# Fitting a minibinder to a putative pre-16S rRNA nuclease

The surface this minibinder covers combines a loop, a short strand and neighboring helices, with nonpolar side chains lying among charged ones. It belongs to a putative pre-16S rRNA nuclease from the Parcubacteria group.

Target sequence: MKVLAIDYGAKRVGLAIGDSETNLALPHGVLADMNDDELVNRLKEIIIEEEIDIIIVGEPVTLMGHASEQTQKSREFAQFLEKYLTVPVKLFDERLTSRRADAATLGATMPTRNRDELAAMFLLQDYLDKQKSNNF

Starting binder, 92 residues: EEEEEEEEYEFMVKVFKDILKKLAEYSGNKEYEKLVKLVEAGEAEKAVKAFIKYLKENDGAKELQKFFKENNISIEEQYVVNKLLSKVMKKQ

This is the structural model for those sequences.
Amino acid sequence: MKVLAIDYGAKRVGLAIGDSETNLALPHGVLADMNDDELVNRLKEIIIEEEIDIIIVGEPVTLMGHASEQTQKSREFAQFLEKYLTVPVKLFDERLTSRRADAATLGATMPTRNRDELAAMFLLQDYLDKQKSNNF
Amino acid sequence: EEEEEEEEYEFMVKVFKDILKKLAEYSGNKEYEKLVKLVEAGEAEKAVKAFIKYLKENDGAKELQKFFKENNISIEEQYVVNKLLSKVMKKQ
Repeated sequence: MKVLAIDYGAKRVGLAIGDSETNLALPHGVLADMNDDELVNRLKEIIIEEEIDIIIVGEPVTLMGHASEQTQKSREFAQFLEKYLTVPVKLFDERLTSRRADAATLGATMPTRNRDELAAMFLLQDYLDKQKSNNF
Repeated sequence: EEEEEEEEYEFMVKVFKDILKKLAEYSGNKEYEKLVKLVEAGEAEKAVKAFIKYLKENDGAKELQKFFKENNISIEEQYVVNKLLSKVMKKQ
């Protein structure tokens, strides 16, 4: 099973890919300065090239129970992708990630481009780890 | 920009070699020592491919994650190693 993780942002989208064979999340680039059509087309190419079975989109933590601006944008983005892509798209709750604090800590010290990939990489790694433990 | 990519690759290889040395020492595993020697001989791509194969065949991702945590490998170093793995896997 091949998984594409997306760290969605208004200006840039960070990508990571992994699978159940290696159980490793690997950074897969950043898509920047694209309109919606360009983004969808690039994601379609990646899905084919990498044989992606599912997409996960990070859903930012909300402590208040209300959708933050970022939460709403991530949900809308996932819904948008579901309409135009051929693979399932799921939101993954970032509150369940053990590495979120590490990614946030390093965000200020890394180039912005690398930061987006790092966030996607950790999102995906936590997803893969959770899927493996669900093999009860 | 082409020059920046080559410098970035060389940096990633240097970080990978340093991490492999620590991993070999941590694990006592001669296979990681062989990979260090490949990198030192200028065969970094071959070393990365062999590393990925070893991790896959031995379910080594868990051991690698444990190594990162127990040896305080920085998040930047972890990212650099994984970025190098990704770049080598994408080559045709």

Every structure and effect on binding described here comes from computation, not from experiment. Each mutant is made from and compared with the reference, the best design so far.

## E76Q

Problem: What happens when E76, in binder helix 5, loses its charge?

Solution: E76Q is predicted to be harmless but brings no gain, so it is not kept. The glutamate rests against target L106, whereas glutamine only grazes T109.

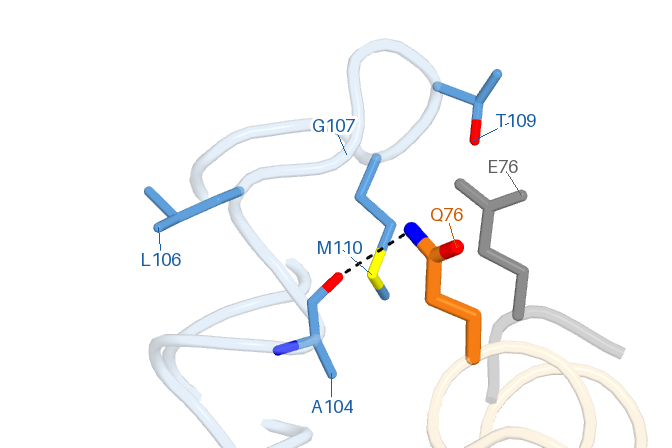
E76Q near target L106 and T109, with the old side chain gray, the new one orange and target residues blue. Each close-up shows one of several predicted models, with close polar atoms joined by dashes; only those that persist from model to model count as bonds in the text.

## Y79F

Problem: Does Y79 in helix 5 need its hydroxyl?

Solution: Y79F leaves predicted affinity about level, and tyrosine stays. Phenylalanine loses the hydrogen bonds to target N114 and E117 but still lies against them and P27, M110 and L118, adding M121. The ring's packing seems to matter more than the hydroxyl.

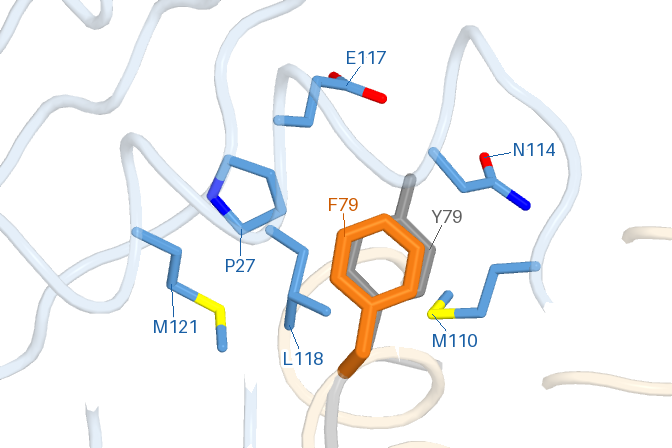
Y79F among target P27, M110, N114, E117, L118 and M121.

## I75A

Problem: What does shrinking I75 in helix 5 do?

Solution: With I75A, predicted affinity increases, giving a new reference. Alanine keeps contact with target L118 and F122 while giving up D102 and L106. Binder Q78 now reaches target F122, so less bulk may let the helix settle better.

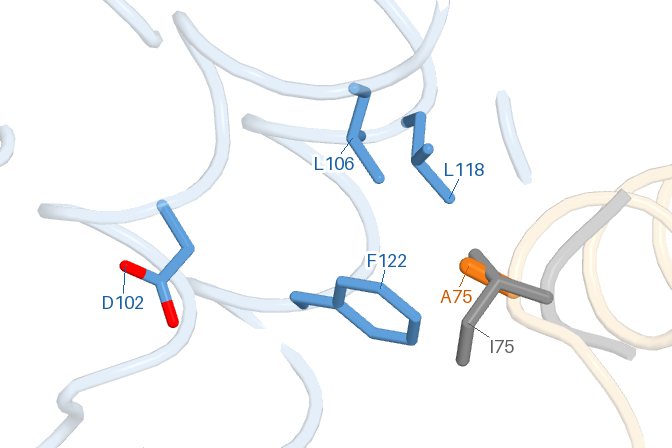
I75A beside target D102, L106, L118 and F122.

## L55I, Q65K and Y79R

Problem: How do these edits in helices 3, 4 and 5 combine?

Solution: Together, L55I, Q65K and Y79R are computed to be highly unfavorable and are dropped. No reliable bound arrangement emerges. In the reference, L55 grazes target L24, Q65 meets target Q125, and Y79 packs broadly. Trading that ring for a charge is a plausible cause, though it is not isolated.

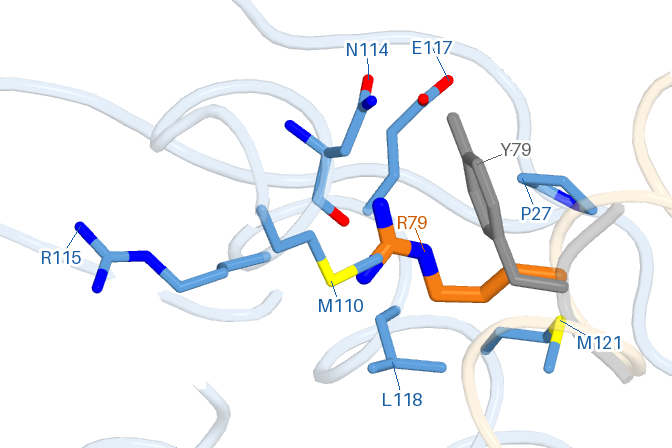
Y79R, overlaid on the reference's pose, near target P27, M110, E117 and L118.

## N82Y, K83Y and L85M

Problem: How does helix 5 fare with two new rings and a methionine?

Solution: Predicted affinity decreases with N82Y, K83Y and L85M, so the reference stands. Y82 packs against target P27, L118 and M121 but loses the hydrogen bond to the A25 backbone. Y83 forfeits the salt bridge to target E117, M85 adds target L24, and the binder shifts. The new packing apparently cannot repay the losses.

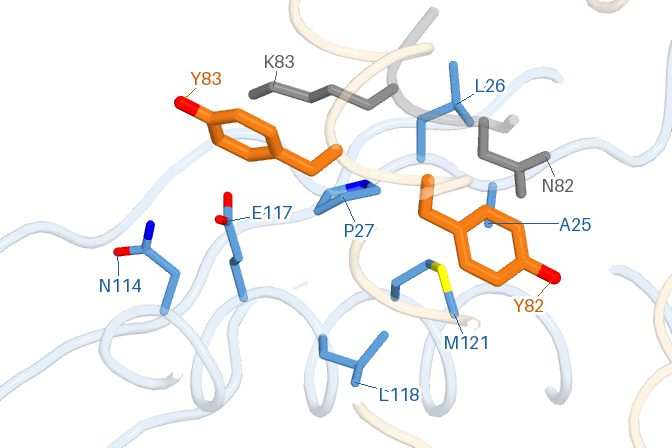
N82Y and K83Y near target A25, P27, E117 and M121.

## E1S

Problem: Does the binder's first residue matter?

Solution: E1S is predicted to be helpful and is carried forward. Neither side chain has a lasting contact with the target. Binder K56 regains packing against target E21, but the contacts offer no direct explanation.

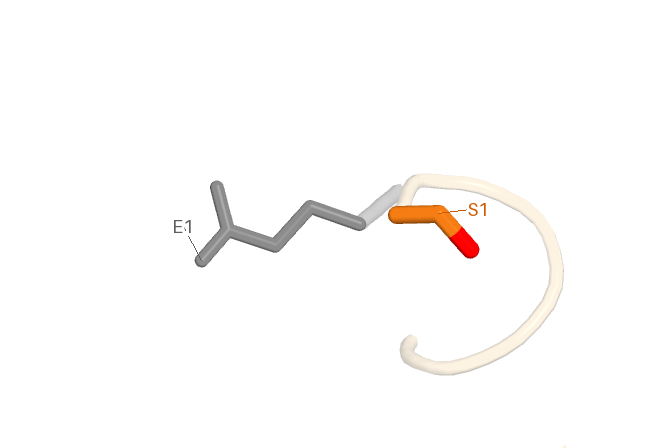
E1S, with no target residue close enough to draw.

## N82H

Problem: What if histidine replaces N82 in helix 5?

Solution: N82H is computed to be unfavorable and is discarded. Like asparagine, histidine bonds to the target's A25 backbone and touches L26 and M121. However, binder Y79 loses packing against target E117, so the larger group may disturb its neighbor.

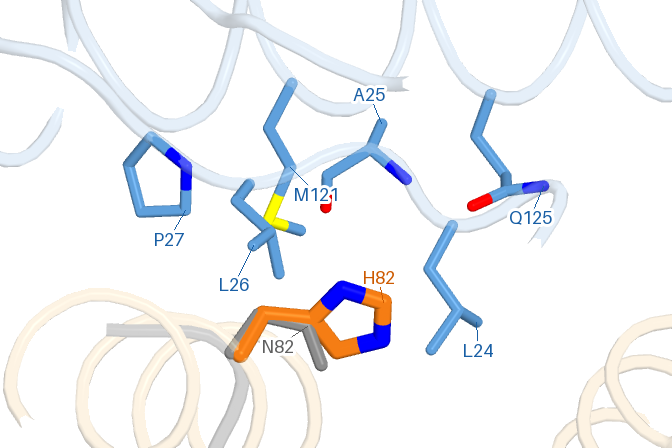
N82H beside target A25, L26 and M121.

## D59L, L64Y and Y79L

Problem: What follows from editing a loop along with helices 4 and 5?

Solution: Predicted affinity decreases sharply with D59L, L64Y and Y79L, and none is kept. The binder can no longer be placed with confidence. D59L removes the charge that pairs with target K132, L64Y adds bulk near target L24, and Y79L removes a well-packed ring. Any of these could contribute.

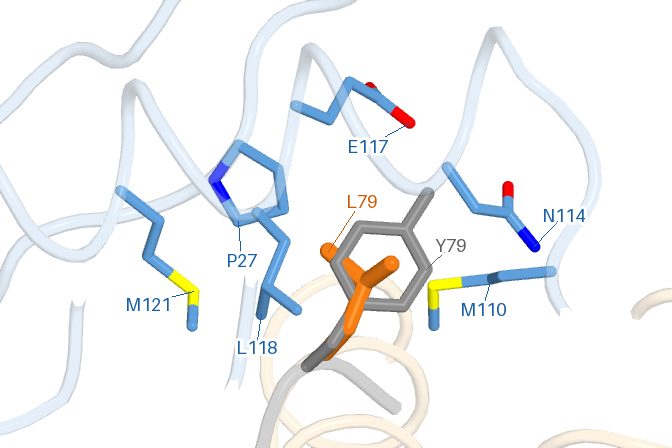
Y79L among target P27, M110, N114, E117 and L118.

## K90L

Problem: Does leucine suit position 90, near the end of helix 5?

Solution: K90L makes little difference to predicted affinity and is not adopted. Lysine only brushes target H28, and leucine is similarly loose against H28 and E50.

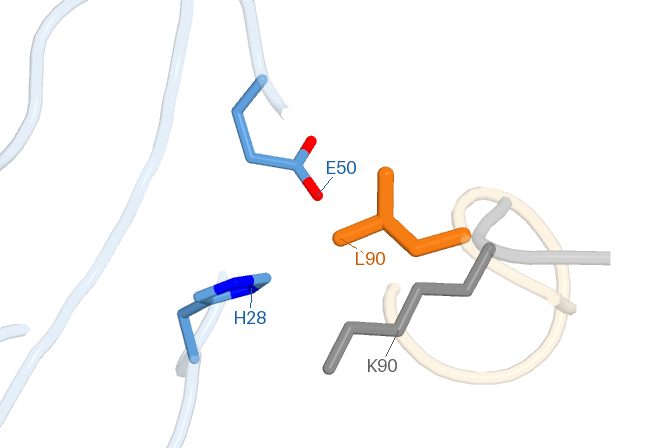
K90L near target H28 and E50.

## K83N

Problem: How does a short, neutral side chain perform at binder position 83?

Solution: K83N is predicted to be harmful, so lysine remains. Lysine lies along target P27 and forms a salt bridge with E117. Asparagine hardly reaches P27 and loses the bridge, suggesting that length and charge are useful here.

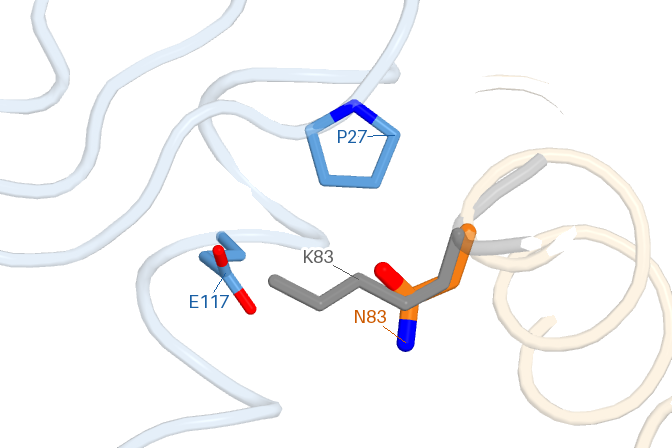
K83N beside target P27 and E117.

## L84F and K90R

Problem: What do these two larger side chains do in helix 5?

Solution: L84F with K90R is computed to be favorable, and this mutant becomes the reference. Arginine packs against target H28, which lysine only skims, while position 84 stays off the interface. Binder Q65 also gains a hydrogen bond to target Q125. Arginine's flat tip may suit the histidine ring, but the credit cannot be divided.

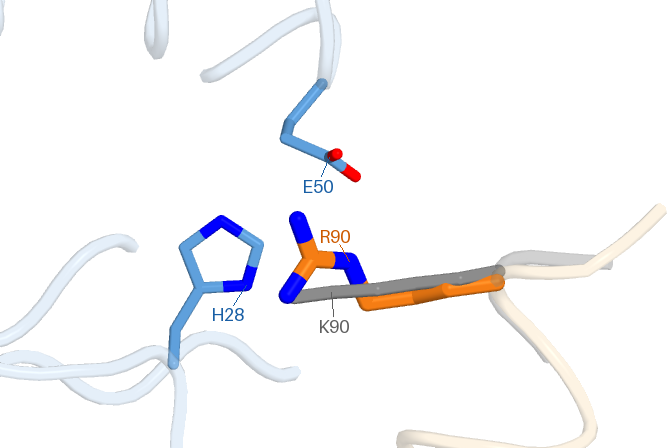
K90R near target H28 and E50.

## Q65N

Problem: What if Q65 in helix 4 is one carbon shorter?

Solution: Predicted affinity decreases with Q65N, and glutamine is retained. Glutamine packs against and hydrogen-bonds to target Q125, whereas asparagine merely grazes N23, Q125 and D129. The amide probably needs the longer reach.

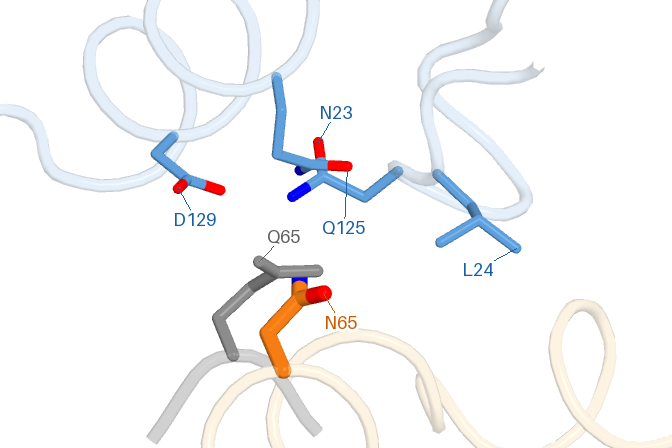
Q65N near target N23, Q125 and D129.

## Q78K

Problem: How does a positive charge fare at position 78 in helix 5?

Solution: Q78K is predicted to be very harmful and is rejected. Glutamine rests on target F122, but lysine leaves it and only skims M121. Binder Q65 also loses its hold on target Q125. A charge may be poorly accommodated beside this nonpolar patch.

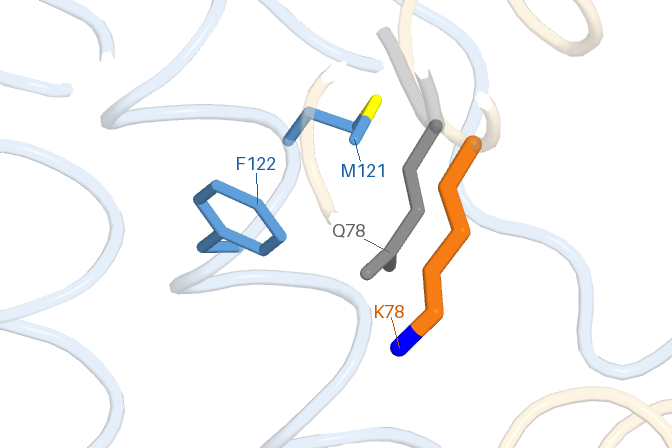
Q78K beside target M121 and F122.

## L85R

Problem: What does arginine do in place of L85 in helix 5?

Solution: L85R greatly decreases predicted affinity, so leucine stays. Leucine packs against target L26, while the mutant has no dependable docked position. Burying a charge in this hydrophobic contact is probably costly.

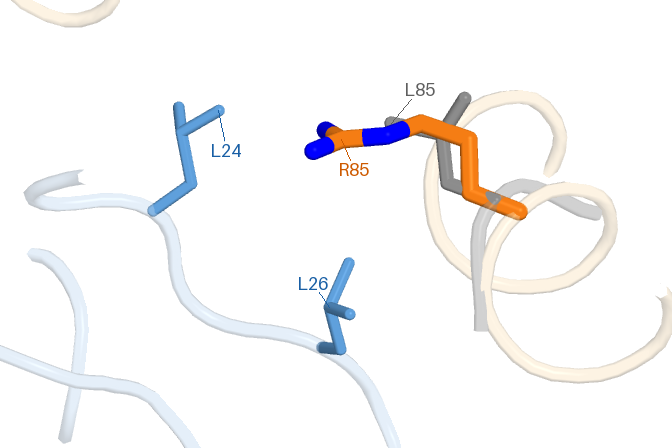
L85R near target L24 and L26.

## Q65N and K83E

Problem: What happens when Q65N accompanies a charge reversal at binder position 83?

Solution: Q65N plus K83E is computed to be strongly unfavorable, and the reference holds. N65 again loses the bond to target Q125. E83 still touches target P27 but puts a negative charge beside E117. Since Q65N alone costs less, K83E appears to add harm, probably by turning attraction into repulsion.

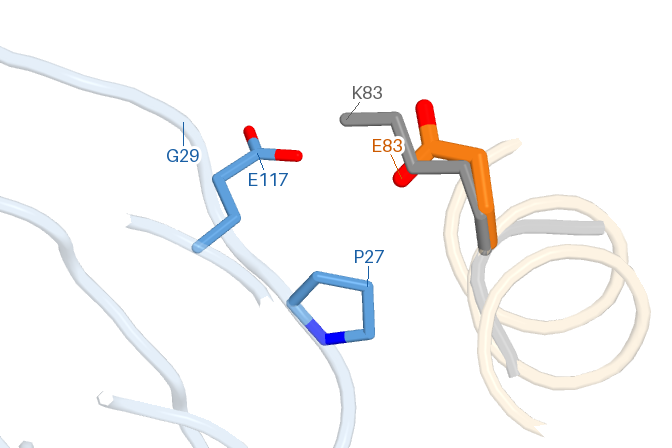
K83E beside target P27 and E117.

## E5K, L55I and S86A

Problem: What is the joint effect of these edits in helices 1, 3 and 5?

Solution: Predicted affinity increases with E5K, L55I and S86A, and all three enter the reference. I55 packs against target T22 and L24, where leucine only brushes L24. A86 keeps contact with target L26 but loses serine's hydrogen bond to the P27 backbone. Position 5 makes no steady contact. Closer packing on the target loop may explain the gain, though no edit is tested alone.

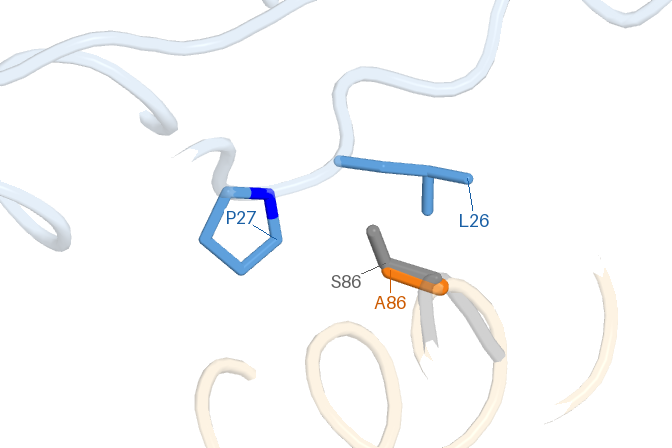
S86A beside target L26 and P27.

## I55T, K69W and N82W

Problem: How does the binder respond to a threonine and two tryptophans?

Solution: The combination of I55T, K69W and N82W is predicted to be severely harmful and is set aside. T55 loses the packing on target T22 and L24, and W69 in helix 4 stays clear of the target. W82 spreads across more of the target but loses the A25 backbone bond. Binder A75 and Q78 lose target F122, which suggests crowding.

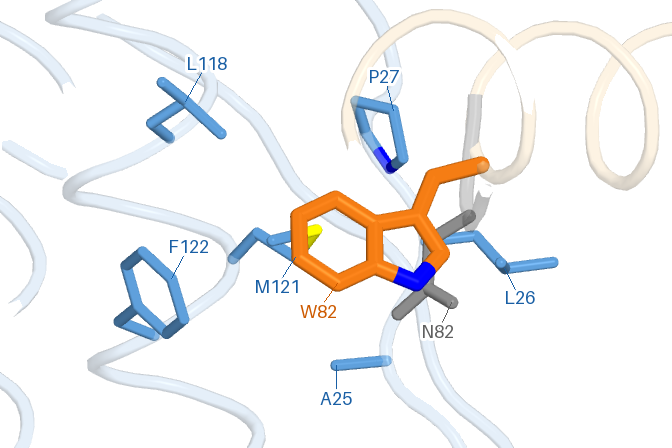
N82W among target A25, L26, P27, M121 and F122.

## D59Y, Q78F and N82Y

Problem: What if aromatic rings replace three polar binder side chains?

Solution: With D59Y, Q78F and N82Y, predicted affinity decreases steeply, leaving the reference unchanged. F78 and Y82 reach more nonpolar target surface, including L106 and L24 respectively. Yet the salt bridge to target K132 disappears, as do the hydrogen bonds to target A25 and Q125. These losses seem to outweigh the added packing.

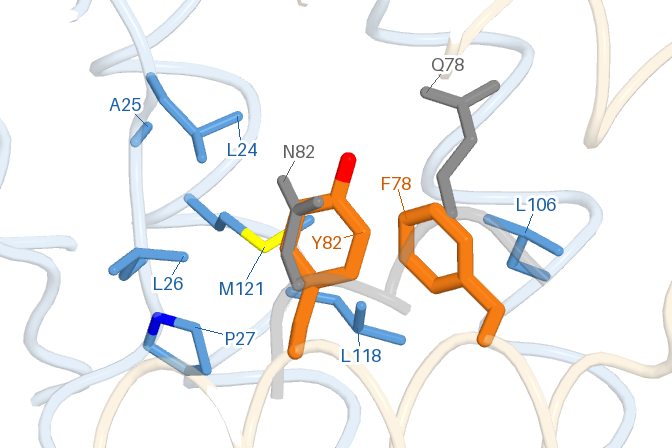
N82Y and Q78F near target L24, A25, L106 and M121.

## The resulting design

The best design carries E1S, E5K, L55I, I75A, L84F, S86A and K90R, and its predicted affinity is far above that of the starting binder.

Final sequence: SEEEKEEEYEFMVKVFKDILKKLAEYSGNKEYEKLVKLVEAGEAEKAVKAFIKYIKENDGAKELQKFFKENNISAEEQYVVNKFLAKVMRKQ

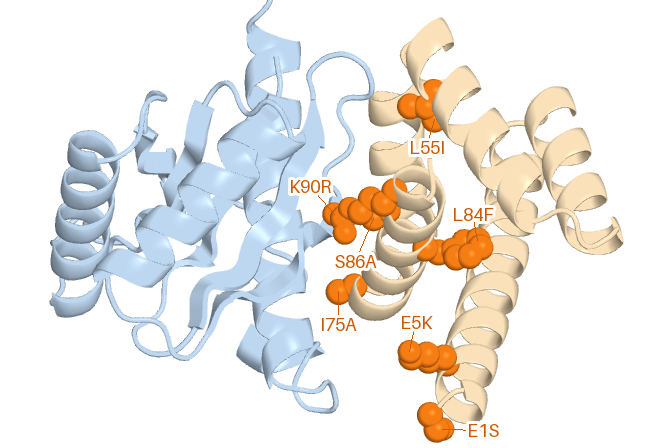
The final complex, with the target pale blue, the binder pale orange and side chains that differ from the start as orange spheres.

## What this target wants from a binder

The predictions favor an interface carried by binder helix 5. They prefer a small residue at 75 and glutamine at 78 against target F122, an aromatic ring at 79 between target P27 and L118, and leucine at 85 against target L26. Asparagine at 82 suits the target's A25 backbone, and lysine at 83 complements target E117.

Around this core, the models favor glutamine at 65 reaching target Q125. Binder I55, D59, A86 and R90 also fit, although their support comes from combined edits.

The predictions argue against positive charges at 78 or 85, shorter side chains at 65 or 83, a negative charge at 83, and bulky rings at 82, even when they touch more of the target.